# Side-chain replacements in a minibinder against EngB

The target was the probable GTP-binding protein EngB from Leptospirillum.

Target sequence: MNPANNNPPIVFSATFVRSLSSMEDLPPLDTVGVIVFVGRSNVGKSSLINRLANRRHLAKVGRTPGKTTLANLYALDRGGYFLDLPGYGYMKRDKVTAGNARILASLLIEKIARIHRVLLLVDVRRGLLESDQEALFWLMGLGRPVTVVLSKSDLVTKNDLNKVRKLWENLVCGGEGIVSPHPIPLSTKTGEGLPELTGLLSADLYSPDRPDAIPSDPGMRALRK

Starting binder sequence: MTEEEEEILEYLVRELKKYFPNDLPAAAFFTKRVLKADDEEEAKLILSDMRRFFKHMSKGDEEKIEAARKIIKELYEEHLKLLKKRRKR

Computed backbone of the complex, before any changes:
Amino acid sequence: MNPANNNPPIVFSATFVRSLSSMEDLPPLDTVGVIVFVGRSNVGKSSLINRLANRRHLAKVGRTPGKTTLANLYALDRGGYFLDLPGYGYMKRDKVTAGNARILASLLIEKIARIHRVLLLVDVRRGLLESDQEALFWLMGLGRPVTVVLSKSDLVTKNDLNKVRKLWENLVCGGEGIVSPHPIPLSTKTGEGLPELTGLLSADLYSPDRPDAIPSDPGMRALRK
Amino acid sequence: MTEEEEEILEYLVRELKKYFPNDLPAAAFFTKRVLKADDEEEAKLILSDMRRFFKHMSKGDEEKIEAARKIIKELYEEHLKLLKKRRKR
Repeated sequence: MNPANNNPPIVFSATFVRSLSSMEDLPPLDTVGVIVFVGRSNVGKSSLINRLANRRHLAKVGRTPGKTTLANLYALDRGGYFLDLPGYGYMKRDKVTAGNARILASLLIEKIARIHRVLLLVDVRRGLLESDQEALFWLMGLGRPVTVVLSKSDLVTKNDLNKVRKLWENLVCGGEGIVSPHPIPLSTKTGEGLPELTGLLSADLYSPDRPDAIPSDPGMRALRK
Repeated sequence: MTEEEEEILEYLVRELKKYFPNDLPAAAFFTKRVLKADDEEEAKLILSDMRRFFKHMSKGDEEKIEAARKIIKELYEEHLKLLKKRRKR
């Protein structure tokens, strides 16, 4: 048995910085880069952030979706950030609130200098929801790398997991170079997918040979060396 | 969707396919969502995302950028016609 190989040693130790209601709230960021979290309300974004940061209550886990339009920024001890965007979902929001949240999210994703990856969390039990498809195509239009995470994988059979995984793979075939072709099954309850995801994010943020995030200033790449 | 709406959908997706053959799922999704939008404000939000998507997928190719702009304008005009028909009832 070799559990150390299945549990990457990287700990993202994170501290809440602030909630963002507008672009003016965005503080100066370091050059290590940002991982962005996107998903429908109650998909498990806060639970995932807590699990990655090895903290129980860093990100608030809501049992009932709220009307918040705030993004939450977390600083990582080794440099870099997690940015948790407001959850989407048409049943819990009026159109004005949902529109404002989408506008802020688009501005943040477009203007932040170094985003290594956007994680689109989808609930595996829901298959291919219209709102999740909308989110995918919206993110593809923003031109940042996207990885689909199939959350709550412990709540379905392996056969159902494979079927949903294939649905998402077929949908993203037109997004080559922007969307990872391999959705990651994940359960914060069982730990499924956490070693793979943690390894991916650690390489994004800290690998000496890491692919560059998409910078707004080309001179920053030259300073790496 | 009505037969008319399906014909409009098929036509506009086919026009987008000429310039964006690898983006048919997005083309179909956006076009259908705009044609089915309940009001102009909803349609405008979807169109904004659609314009951004195809501008990005154009990768600076001026012919593709102009084609997307023209097709998306045509889609908006079809949406307005459909809204007028629904309001008369």

All structures and binding outcomes described here came from computation, and none was measured.

## 1. R33I and R52E

Replacing the binder's R33 with isoleucine and R52 with glutamate had a strongly negative predicted effect. R33, in helix 2, had formed a salt bridge with the target's E134. R52, in helix 3, had bridged to target E110 and hydrogen-bonded to target S106. All these bonds disappeared, and binder D49 lost contact with target W138. Removing positive charge near acidic residues probably hurt, so the starting design remained the template.

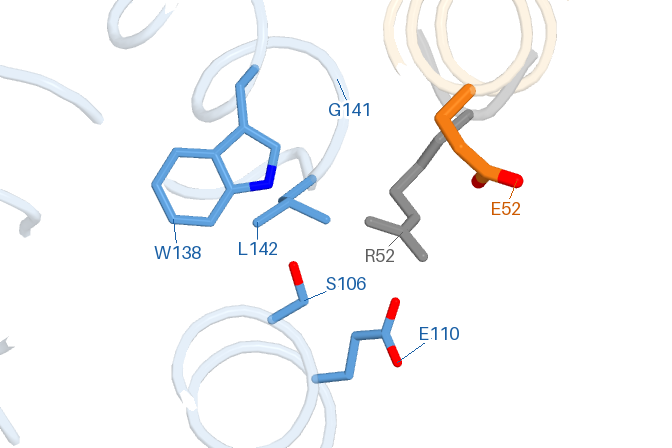
R52E near target S106, E110 and G141, with the old side chain gray, the new one orange and target residues blue. The close-ups each come from a single predicted structure, whose polar contacts are dashed; some don't hold up in repeat predictions, and the text doesn't count them.

## 2. N22V, F29Y and F30I

This variant ranked far lower than the template. The binder's F29 and F30, in helix 2, had both rested against target F137, while loop residue N22 only grazed target G174. Adding a hydroxyl to one ring and removing the other may have spoiled the aromatic packing, but the variant could not be placed reliably on the target.

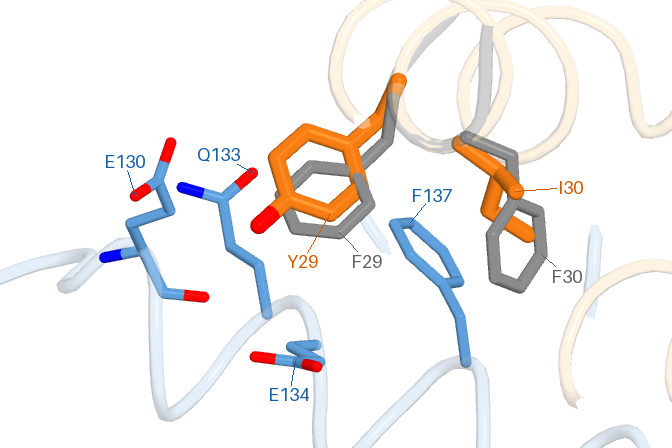
F29Y and F30I overlaid on the earlier design's pose, near target E134 and F137.

## 3. D38E and H56M

The predicted effect of D38E with H56M was positive. Binder loop position 38 had no lasting contact with the target in either form. In helix 3, M56 kept the histidine's contacts with target G141 and G143 and also reached I178. A flexible, nonpolar side chain plausibly suited that patch, although its contribution was not isolated. Binder R33 and F53 lost packing against target E130 and G141, respectively. This variant became the template.

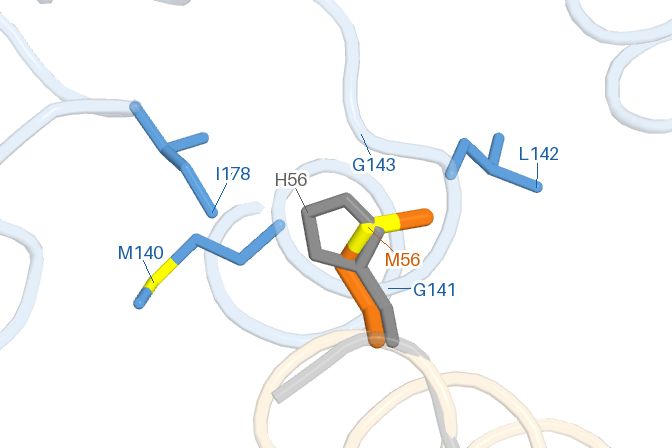
H56M beside target G141, G143 and I178.

## 4. D39S and M56L

Together, D39S and M56L were predicted to be very harmful. Serine gave up the slight contact between binder loop residue D39 and target K95, while L56 touched the same target residues as methionine. The lost charge or leucine's branched shape may have mattered, but the contacts did not explain so large a drop.

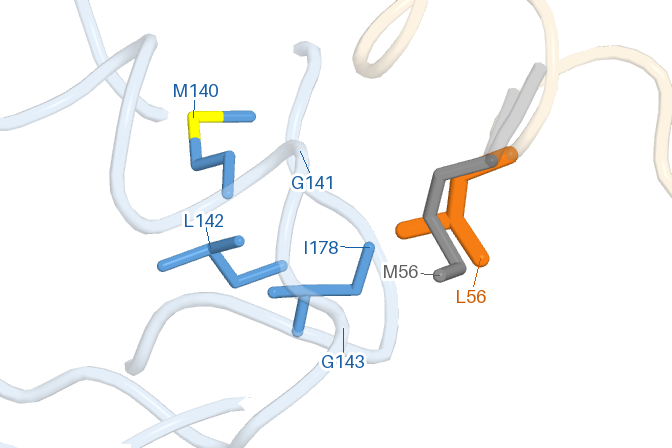
M56L beside target G141, G143 and I178.

## 5. K32R, F53Y and S58G

These three replacements ranked much lower, and their binding arrangement was uncertain. Only the binder's F53 had been in consistent contact with the target, lying against F137 and M140. Glycine at position 58 could have loosened helix 3, but no single replacement could be blamed.

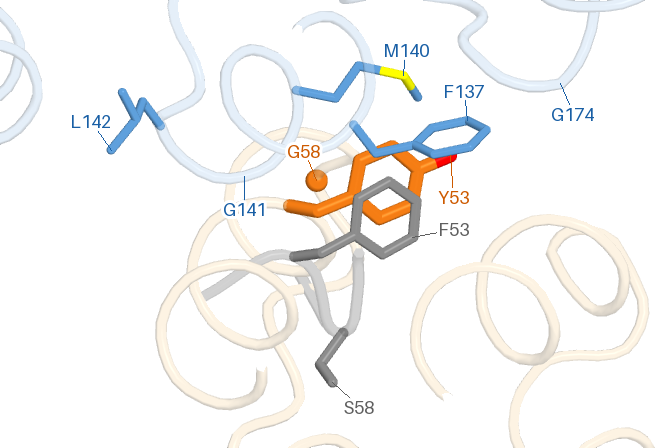
F53Y and S58G overlaid on the earlier design's pose, with target F137 and M140.

## 6. N22K, F29M and R33E

The predicted effect was again strongly negative, with no dependable model of the complex. Binder N22 had been peripheral, but F29 had covered target E130, E134 and F137, and R33 had formed salt bridges with both glutamates. R33E probably turned attraction into repulsion, while F29M removed a flat packing surface.

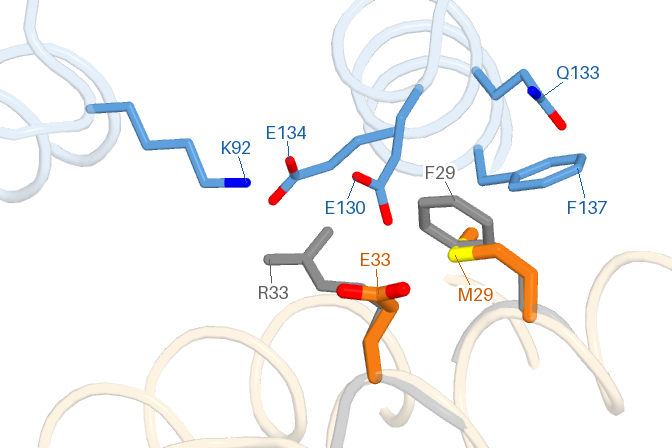
F29M and R33E overlaid on the earlier design's pose, near target E130, E134 and F137.

## 7. F29W and F53Y

With F29W and F53Y, the binder ranked lower than the template. W29 stayed against target E134 and F137 but exchanged E130 for Q133. Y53 retained target F137 and M140 and added G141. The bulkier tryptophan may have fitted less comfortably, though the contacts showed no obvious defect.

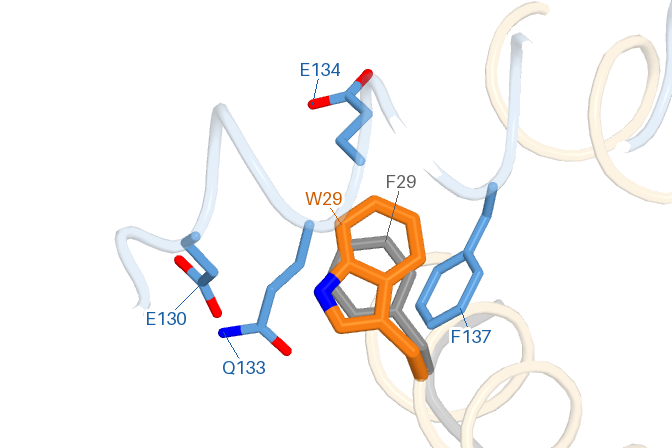
F29W against target Q133, E134 and F137.

## 8. F29Y, R52S and M57Y

This combination was predicted to be highly harmful and yielded no trustworthy placement. Serine was uncharged and too short to reproduce binder R52's bonds to target S106 and E110. The variant also altered the F29 ring next to target F137 and enlarged M57, which had only brushed target M140 and I178. Any of these changes could have contributed.

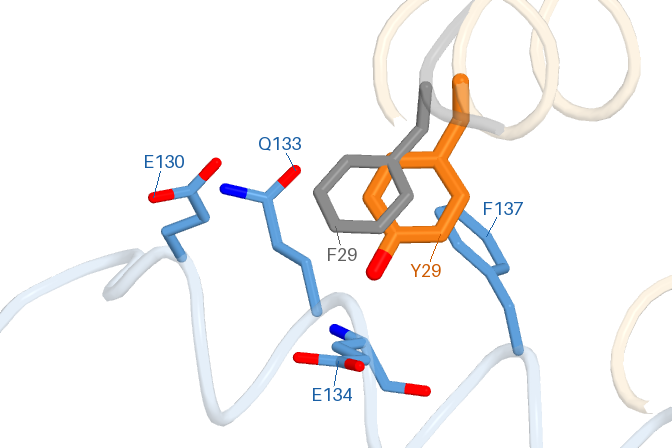
F29Y overlaid on the earlier design's pose, near target E134 and F137.

## 9. N22Y and A26M

Introducing N22Y and A26M put the variant far below the template. The binder's small A26, in helix 2, had sat directly against target F137, whereas N22 lay at the edge of the interface. Methionine may have crowded that close approach, but the modelled complex was too uncertain to confirm it.

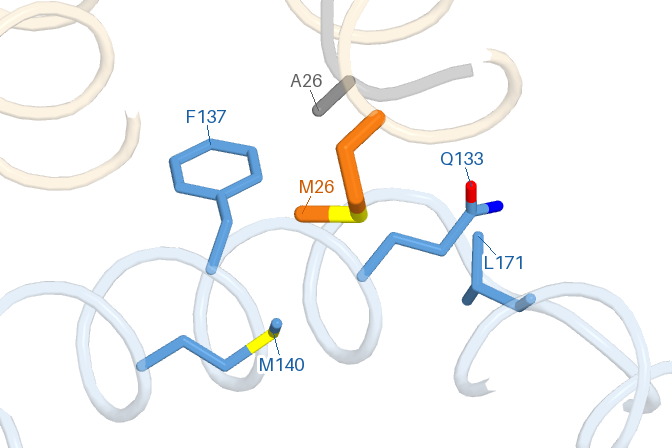
A26M near target F137, M140 and L171.

## 10. N22E, D49E and F53Y

These replacements had a large negative predicted effect and left the binding geometry unresolved. Binder D49, in helix 3, had paired with target R102 while lying close to the like-charged E134. Lengthening it may have upset that balance. N22E also added negative charge near target G174, and F53Y changed the ring facing target F137 and M140.

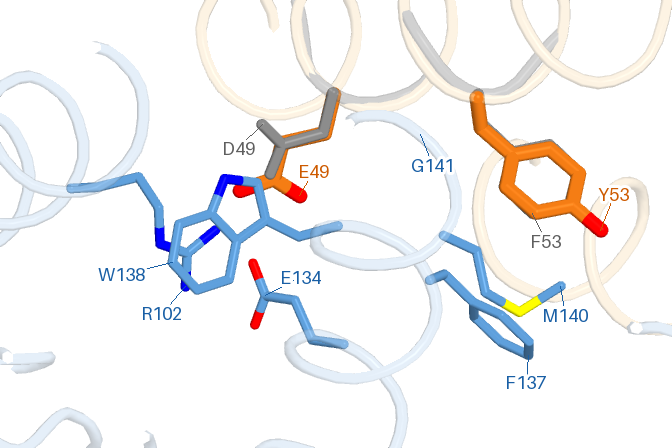
D49E and F53Y overlaid on the earlier design's pose, near target R102, E134 and F137.

## 11. R33Q and R52I

Exchanging these arginines for neutral residues was predicted to be harmful. Binder Q33 only skimmed target E130, losing the salt bridges to E130 and E134. I52 still touched target G141 but no longer engaged S106, E110 or L142. A new bridge from binder K36 to target E130 apparently did not compensate. As in variant 1, the result suggested that at least one arginine mattered.

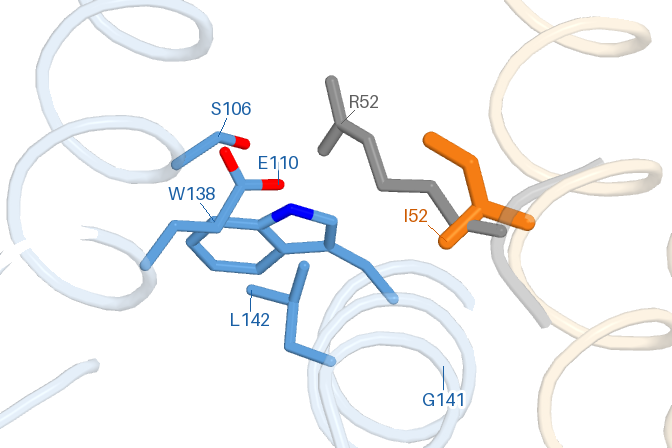
R52I near target S106, E110 and G141.

## 12. N22R and P25K

The predicted effect of N22R with P25K was about neutral. Binder R22 formed a salt bridge with target E176, and K25, in helix 2, lay against target L171 as proline had. Either the bridge added little or losing proline offset it. The template stayed unchanged.

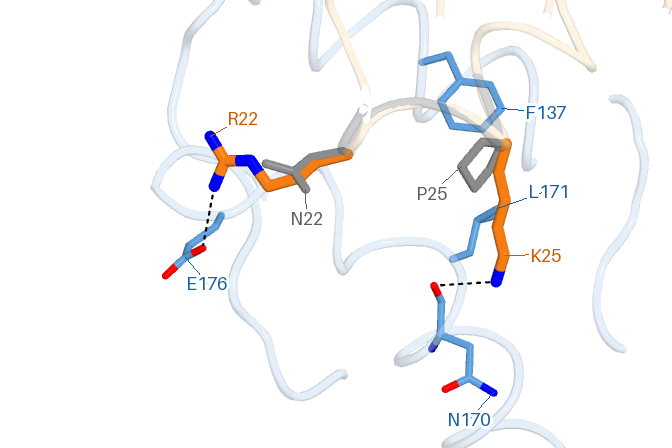
P25K and N22R with target L171 and E176.

## 13. N22R, D23N and F53Y

This variant ranked higher and became the template. Binder R22 again bridged to target E176 and now also rested against G174. N23 made only faint contact with target C173 and G174, but it removed a negative charge from a loop approaching E176, which may have helped. Y53 kept the contacts with target F137 and M140.

Credit could not be divided among the three. However, tyrosine was tolerated here, suggesting that its companion replacements accounted for the losses in variants 5, 7 and 10.

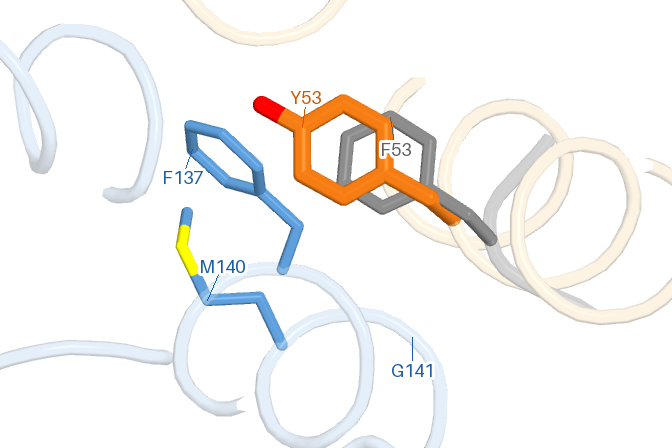
F53Y against target F137 and M140.

## 14. F29L, F30R and D49E

The variant carrying F29L, F30R and D49E ranked far lower and could not be positioned with confidence. It removed both helix 2 rings from target F137, put a charge near that nonpolar surface, and lengthened the binder's partner for target R102. Lost aromatic packing was a plausible cause, although D49E had also appeared in variant 10.

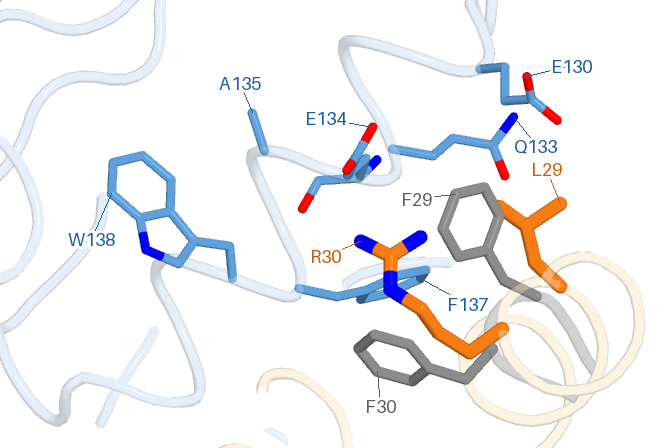
F29L and F30R overlaid on the earlier design's pose, near target E134 and F137.

## 15. R22H, M56D and M57N

These replacements were predicted to be severely harmful, with no reliable binding arrangement. Histidine was unlikely to sustain binder R22's salt bridge with target E176. Aspartate and asparagine put short, polar groups where binder M56 and M57 had met target I178 and M140, probably weakening the nonpolar packing.

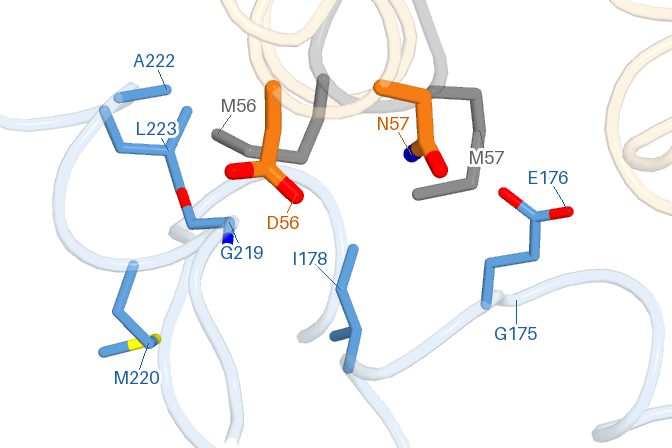
M56D and M57N, with target G175, E176 and I178 among the residues drawn.

## The final design and what the target favored

Variant 13 was the best overall, carrying N22R, D23N, D38E, F53Y and H56M. It ranked far higher than the starting design, and its interface was predicted with confidence.

Final binder sequence: MTEEEEEILEYLVRELKKYFPRNLPAAAFFTKRVLKAEDEEEAKLILSDMRRYFKMMSKGDEEKIEAARKIIKELYEEHLKLLKKRRKR

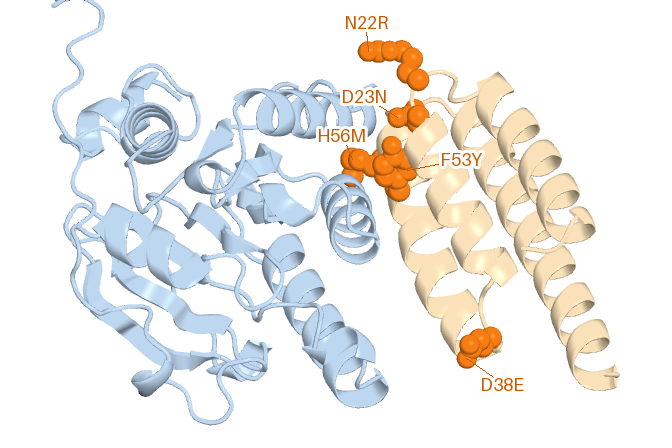
The final complex, with the target pale blue, the binder pale orange and side chains that differ from the start as orange spheres.

The predictions favored a nonpolar center around the target's F137, M140 and I178. On the binder, this meant a small residue at 26, phenylalanines at 29 and 30, phenylalanine or tyrosine at 53, and methionines at 56 and 57.

Around that center they favored complementary charges: binder R22, R33 and R52 facing target E176, E134 and E110, and binder D39 and D49 facing target K95 and R102. In the final model, binder P25 also lay against target N170 and L171, and binder K59 hydrogen-bonded to the backbone of target E176.

The predictions argued against neutralizing or reversing the arginines at 33 and 52, enlarging A26, replacing F29 or F30, lengthening D49, or making 56 and 57 short and polar. Because every variant combined replacements, these preferences remained inferences about individual positions.